User: The target is bacterial GTP cyclohydrolase 1.

Target sequence: MEQIDKQKIADAVKVILEAVGENPDREGLIDTPMRVARMYEEVFAGLKKDPSVHFDTIFEEQHEELVLVKDIRFSSMCEHHLVPFFGVAHVAYLPQNGRVAGLSKLARVVDDVSRRPQLQERITTTVAEIMMEKLKPLGVMVIMEAEHMCMTIRGVNKPGTKTITSAVRGAFKNDDKLRSEVLALIKHN

Starting minibinder: GDDETEEERERRRRRRQAAALWWLIMLFEALIPFNEFNGGDEEENEEYREEIEILEDRIEELLSQ

The predicted pose of the binder on its target:
């Protein structure tokens, strides 16, 4: 696994501060280059990973009822602005033919797809498509919810606004009751 | 030729600088939830909010010229 060069990122942030006319040595900014570099290191951690490998190991179980892993925290990088965004993902599938994934693998796929330059809707559809191809379930439903920084700053000024995206495949497309069941389970605390 | 007045050129320069500062504000806005995800304390978040305010004031100053 190739490591991200934090010092190179910190040096680039310092150059940006100088270019915008700031003093990168002033008290409020002296730590900023490394703070941003550590943030970028985390949100780019999936860049060189193949997310589909998490389904190379499949358990054989006689379980064909709904599986939902909810509240999977994720972080990503807006590819338009290179500003991170953060949220939660909910991933559901209906197993068939005895093919069941380990529960942690669903969260790891979300992480590997998310931690790179992205669009929220592409993360949502990519996770669903990987699951359909590798697990071969009856269906998949992925819901993602995140707050984007451009919604809270210039031009929009609506802090706290959340963007919701969903991807529905297979049995979930044709079964309103199944989709409603997933939504009810997501809201349940 | 160069038909742009010096006043027009200066105004355009200030707008470009303000846009770059706006991007920097977005990075500080992202540091707040990043800090929260990693269990950081509220004192750091208050530092970020203070810096955002300083940068917003600077943008306002640039655009009021």
């Amino acid at each position: 696994m190739e490591q991200i060069d934090k010092q190179k990122i910190a040096d680039a942030v310092k150059v940006i501060l100088e270019a915008v006319g700031e003093n990168p040595d002033r008290e409020g900014l002296i730590d900023t280059p490394m703070r941003v570099a550590r943030m970028y290191e985390e949100v780019f951690a999936g860049l060189k990973k193949d997310p589909s490998v998490h389904f190379d190991t499949i358990f054989e179980e006689q379980h064909e009822e709904l599986v939902l892993v909810k509240d999977i925290r994720f972080s990503s990088m807006c590819e338009h602005h290179l500003v991170p965004f953060f949220g939660v993902a909910h991933v559901a599938y209906l197993p068939q033919n005895g093919r069941v994934a380990g529960l942690s693998k669903l969260a790891r796929v979300v992480d590997d797809v998310s931690r790179r330059p992205q669009l929220q809707e592409r993360i949502t559809t990519t996770v669903a498509e990987i699951m359909m191809e590798k697990l071969k379930p009856l269906g998949v439903m992925v819901i993602m919810e995140a707050e984007h920084m451009c919604m809270t700053i210039r031009g929009v000024n609506k802090p706290g606004t959340k963007t919701i995206t969903s991807a529905v495949r297979g049995a979930f497309k044709n079964d309103d009751k199944l989709r409603s069941e997933v939504l009810a389970l997501i809201k349940h605390n | 030729g160069d038909d742009e007045t010096e006043e027009e050129r200066e105004r355009r320069r200030r707008r470009r600088q303000a846009a770059a500062l706006w991007w920097l504000i977005m990075l500080f806005e992202a540091l707040i939830p990043f800090n929260e995800f990693n269990g950081g304390d509220e004192e750091e978040n208050e530092e970020y909010r203070e810096e955002i305010e300083i940068l917003e004031d600077r943008i306002e100053e640039l655009l009021s010229q």

Expert: All structures and outcomes here are computed predictions, unverified by measurement.

User: Binder Leu27 touches target Tyr40, and binder Phe34 meets target Arg38, Met39, Glu42 and Phe86. Does phenylalanine in place of Leu27, with tyrosine in place of Phe34, impair binding?

Expert: Yes, predicted binding is severely impaired. No reliable bound arrangement emerges, so the new contacts are unknown. The ring at 27 or the added hydroxyl at 34 may fit poorly.

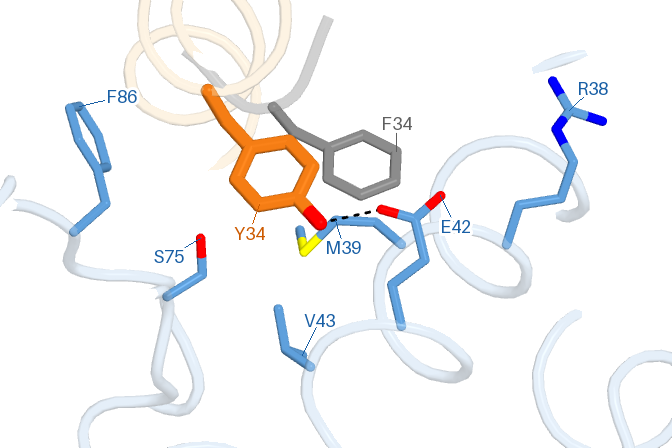
Tyrosine in place of Phe34 near target Met39, Glu42 and Phe86, with the old side chain gray, the new orange and target residues blue. Here and below, any dashes link polar atoms that lie close in one sampled model; the text goes by what most predictions agree on, which may be fewer bonds.

User: Binder Leu31 rests against target Arg35 and Met39. Binder Arg58 hydrogen-bonds to target Val20's backbone and pairs with target Glu22. Would valine in place of Leu31 and lysine in place of Arg58 raise or lower binding?

Expert: Lower it sharply, the prediction says, leaving the binder's placement uncertain. Both swaps are conservative, but the shorter side chains may not reach their partners.

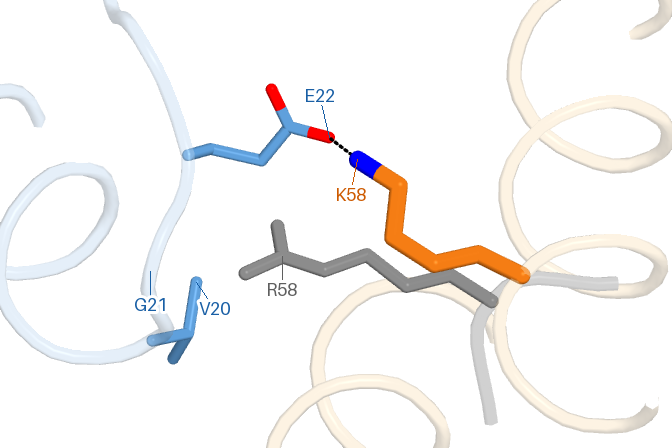
Lysine in place of Arg58, beside target Val20, Gly21 and Glu22.

User: Binder Phe37 contacts target Arg73 and Phe86, while binder Glu44 grazes target Arg35. How does a variant rank with tyrosine in place of Phe37, tryptophan in place of Glu44 and valine in place of Arg58?

Expert: Below the running best, with no dependable modelled complex. Valine may weaken the second helix, though no contacts are available to explain the result.

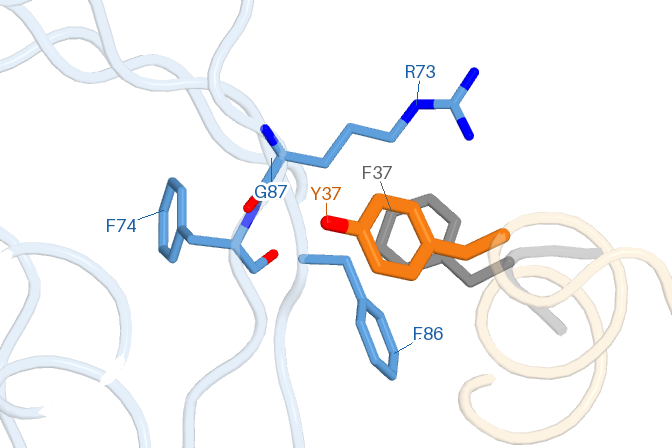
Tyrosine in place of Phe37, beside target Arg73 and Phe86.

User: Binder Ala20 touches target Val20. Predict the outcome of glutamate in place of Ala20, aspartate in place of Leu31 and methionine in place of Arg58.

Expert: Complex formation is predicted to be strongly disfavoured, and the binder finds no clear seat. Burying carboxylates against target Val20 and Met39 is plausibly costly, since they must shed water.

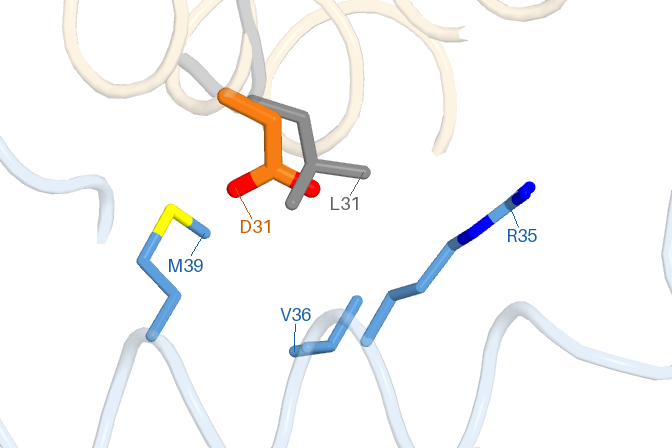
Aspartate in place of Leu31, overlaid on the earlier pose near target Arg35, Val36 and Met39.

User: Binder Pro33, like its neighbour Phe34, touches target Phe86. Do arginine in place of Pro33 and tryptophan in place of Phe34 impair binding?

Expert: Yes, binding is predicted to suffer. The placement is too uncertain to show why, or to judge either swap separately.

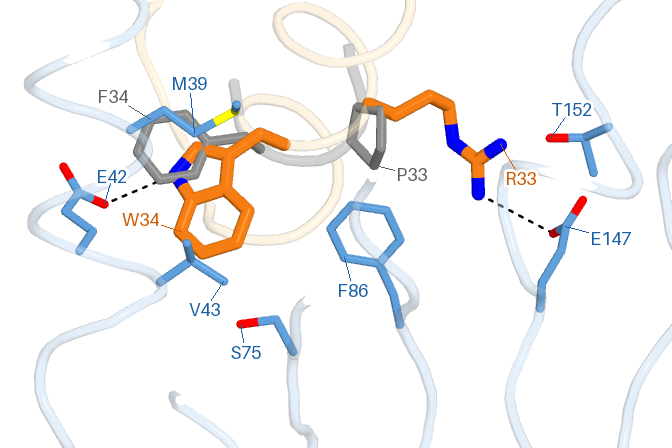
Arginine in place of Pro33 and tryptophan in place of Phe34, near target Glu42, Phe86 and Glu147.

User: Binder Leu24 meets target Leu17, and binder Phe28 meets target Leu29 and Thr32. Would aspartate in place of Leu24 and leucine in place of Phe28 raise or lower binding?

Expert: A large drop is expected, with no trustworthy complex. A charge and a smaller side chain probably disrupt the first helix's hydrophobic face. The start remains the running best.

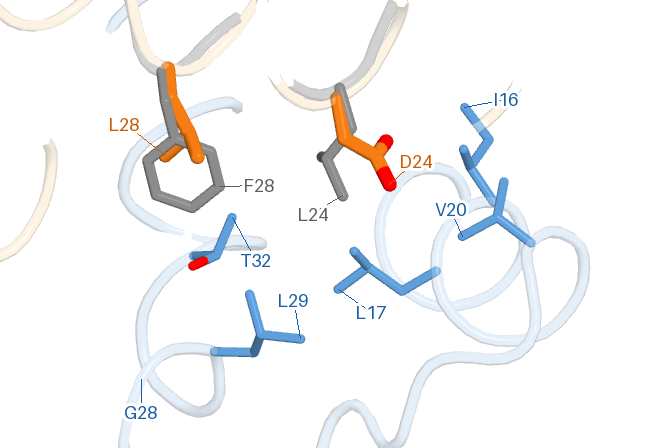
Aspartate in place of Leu24 and leucine in place of Phe28, overlaid on the earlier pose near target Leu17, Leu29 and Thr32.

User: Binder Trp22 lies against target Ile153 and Arg154, while binder Glu29 skims target Met149. How does glutamate in place of Trp22, with tyrosine in place of Glu29, rank?

Expert: Above the running best in predicted binding, so both carry forward. Binder Glu22 retains target Ile153, and binder Tyr29 covers target Met149, Thr152 and Ile153. Binder Leu27 shifts from target Tyr40 to Val36. A ring at 29 likely suits its largely nonpolar patch better than a carboxylate, although neither swap is tested alone.

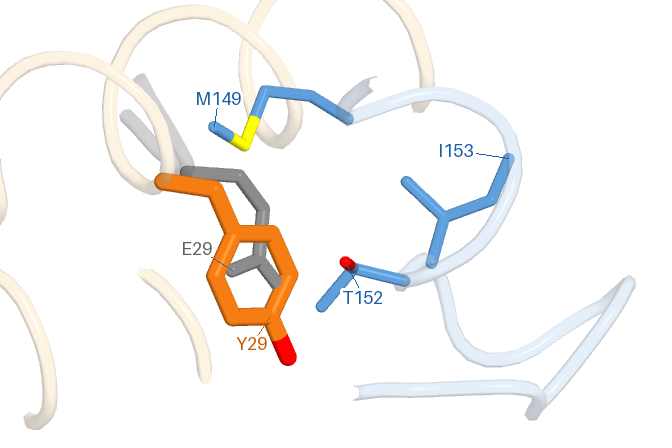
Tyrosine in place of Glu29, beside target Met149, Thr152 and Ile153.

User: Binder Ala30 now touches target Met39 and Pro84, binder Phe37 still meets target Arg73 and Phe86, and binder Glu56 contacts target Arg154. Predict the outcome of aspartate in place of Ala30, tyrosine in place of Phe37 and leucine in place of Glu56.

Expert: Complex formation is predicted to be heavily disfavoured, without a settled binding mode. Alanine's nonpolar niche may have little tolerance for charge or extra bulk.

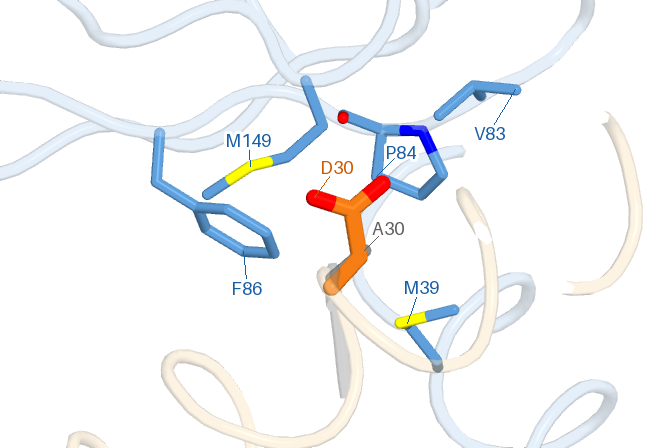
Aspartate in place of Ala30, near target Met39, Pro84 and Met149.

User: Binder Pro33 touches target Phe86, binder Tyr48 hydrogen-bonds to target Arg35, and binder Glu51 forms a salt bridge with target Arg26. Do arginine in place of Pro33, threonine in place of Tyr48 and glutamine in place of Glu51 impair binding?

Expert: No, predicted binding improves, and this becomes the running best. Binder Arg33 touches target Phe86 and Met149 and pairs with target Glu147. Binder Thr48 and Gln51 hydrogen-bond to target Arg35 and Arg26 respectively, and binder Leu27 regains target Tyr40. The new charge pair may help, but Arg33 also appeared in a losing variant, so context seems to matter.

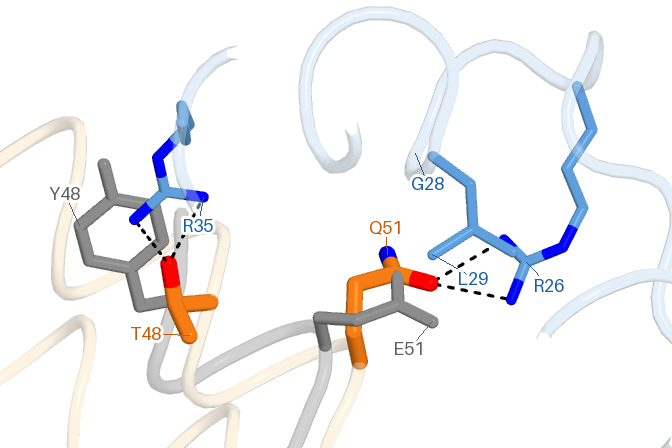
Threonine in place of Tyr48 and glutamine in place of Glu51, near target Arg26, Gly28 and Arg35.

User: Binder Phe34 meets target Met39, Glu42 and Phe86. On the second helix, binder Ile54 brushes target Arg26 and binder Leu55 touches target Glu22. Would tryptophan in place of Phe34, arginine in place of Ile54 and phenylalanine in place of Leu55 raise or lower binding?

Expert: Raise it, by prediction, and all three join the running best. Binder Trp34 lies against target Arg38, Met39 and Phe86 and hydrogen-bonds to target Glu42. Binder Phe55 keeps the contact with target Glu22, while binder Arg54 sits against the like-charged target Arg26. Binder Asp57 and Arg58 lose salt bridges. Tryptophan's broad ring and NH donor may outweigh those costs here, though it lost alongside Arg33 in the starting design.

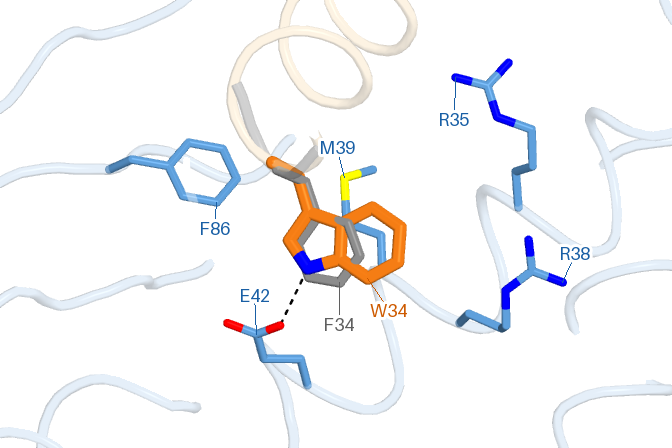
Tryptophan in place of Phe34, among target Arg38, Met39, Glu42 and Phe86.

User: Binder Phe37 contacts target Arg73 and Phe86, and binder Gln51 contacts target Arg26 and Gly28. How does a variant rank with phenylalanine in place of that new Trp34, methionine in place of Phe37 and aspartate in place of Gln51?

Expert: About level in predicted binding, so the running best stays. Binder Phe34 lacks the hydrogen bond to target Glu42, and binder Met37 touches only target Phe86. Salt bridges may compensate: binder Asp51 pairs with target Arg26, and binder Asp57 and Glu60 with target Arg154.

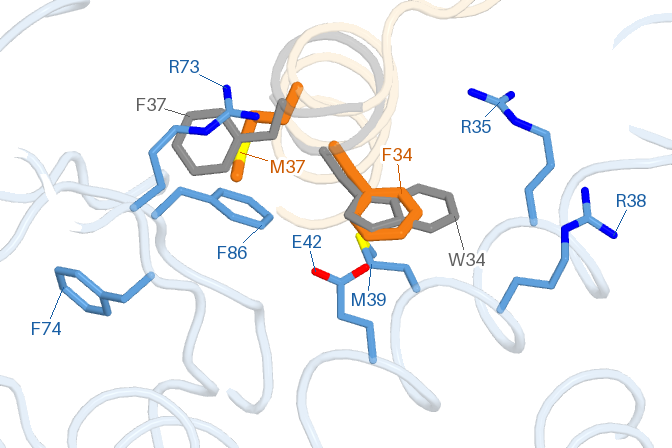
Phenylalanine in place of Trp34 and methionine in place of Phe37, near target Glu42, Arg73 and Phe86.

User: Binder Trp23 touches target Ile16 and Val83 and hydrogen-bonds to target His81's backbone. Binder Trp34 and Phe55 still meet target Glu42 and Glu22 respectively. Predict the outcome of tyrosine in place of both Trp23 and Trp34, with leucine in place of Phe55.

Expert: Complex formation is predicted to be strongly disfavoured. Binder Tyr23 hydrogen-bonds to target Tyr40 and Leu82 but leaves Ile16 and His81. Binder Tyr34 still bonds to target Glu42 but loses Arg38, and binder Leu55 hardly reaches target Glu22. New polar contacts apparently cannot replace the lost packing.

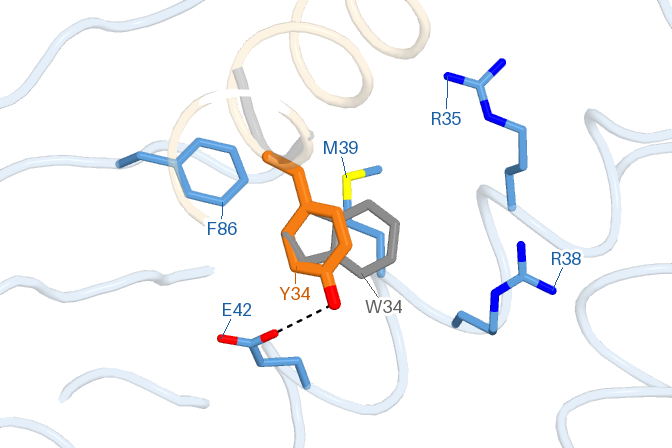
Tyrosine in place of Trp34, near target Arg38, Glu42 and Phe86.

User: Binder Glu22 now grazes target Ile153, and binder Glu56 rests on target Arg154. Do asparagine in place of Glu22, isoleucine in place of Trp23 and lysine in place of Glu56 impair binding?

Expert: Yes, modelled binding weakens. Binder Asn22 stays peripheral, binder Ile23 merely brushes target His81, and binder Lys56 has no lasting contact. Isoleucine probably cannot fill tryptophan's space, and target Arg154 may repel lysine.

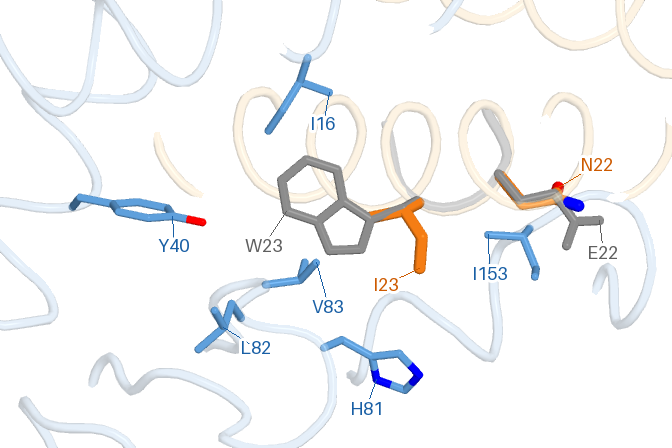
Asparagine in place of Glu22 and isoleucine in place of Trp23, near target Ile16, His81 and Ile153.

User: Binder Phe28 meets target Leu29 and Thr32, and binder Leu31 meets target Arg35, Val36 and Met39. Would isoleucine in place of Phe28, glutamine in place of Leu31 and lysine in place of Glu56 raise or lower binding?

Expert: It is expected to fall steeply. Binder Ile28 only skims target Thr32, binder Gln31 loses target Val36, and binder Lys56 again disengages. Binder Trp23, Ala30 and Trp34 lose contacts too, suggesting a looser hydrophobic core.

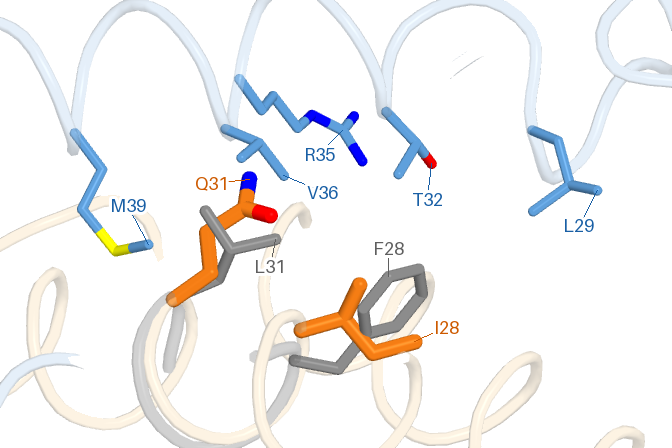
Isoleucine in place of Phe28 and glutamine in place of Leu31, near target Leu29, Thr32 and Val36.

User: Binder Trp34 spans target Arg38, Met39, Glu42 and Phe86, binder Thr48 bonds to target Arg35, and binder Arg54 touches target Arg26. How does a variant rank with valine in place of Trp34, tyrosine in place of Thr48 and tryptophan in place of Arg54?

Expert: Below the running best, as computed. Binder Val34 keeps only target Met39 and Phe86, while binder Tyr48 and Trp54 retain their positions' partners. Binder Leu24, Leu27 and Phe28 also lose contacts. Reduced packing plausibly outweighs relief of the charge repulsion at 54.

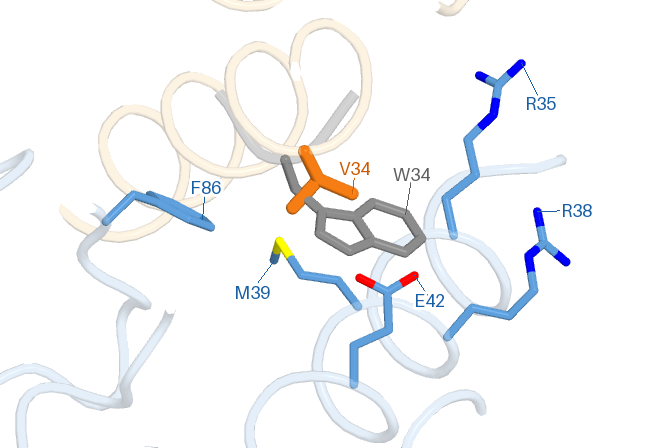
Valine in place of Trp34, near target Met39, Glu42 and Phe86.

User: Which design is best overall?

Expert: The binder carrying Glu22, Tyr29, Arg33, Trp34, Thr48, Gln51, Arg54 and Phe55, predicted to bind far better than the start.

Final sequence: GDDETEEERERRRRRRQAAALEWLIMLFYALIRWNEFNGGDEEENEETREQIERFEDRIEELLSQ

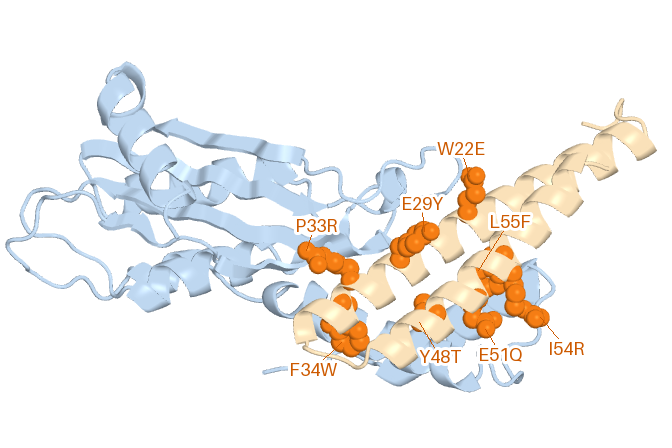
The whole final complex, with the target pale blue, the binder pale orange and side chains that differ from the start as orange spheres.

User: What does this target want from a binder?

Expert: The predictions favour a first helix with a broad hydrophobic face: Trp23 against target Ile16 and Val83, leucines at 24, 27 and 31, Phe28 against target Leu29 and Thr32, and a small Ala30. Around that core, they favour Tyr29 on target Met149 and Ile153, Arg33 near target Glu147, tryptophan or perhaps phenylalanine at 34, and a nonpolar residue at 37 on target Phe86. The second helix supplies polar partners at 48 and 51 for target Arg35 and Arg26, and Phe55 against target Glu22.

Because the swaps come in groups, individual preferences remain inferences. The predictions favour avoiding acidic residues at binder positions 20, 24, 30 and 31, smaller side chains at 23 and 28, valine or glutamine at 31, valine at 34, tyrosine at 34 or 37, and lysine at 56.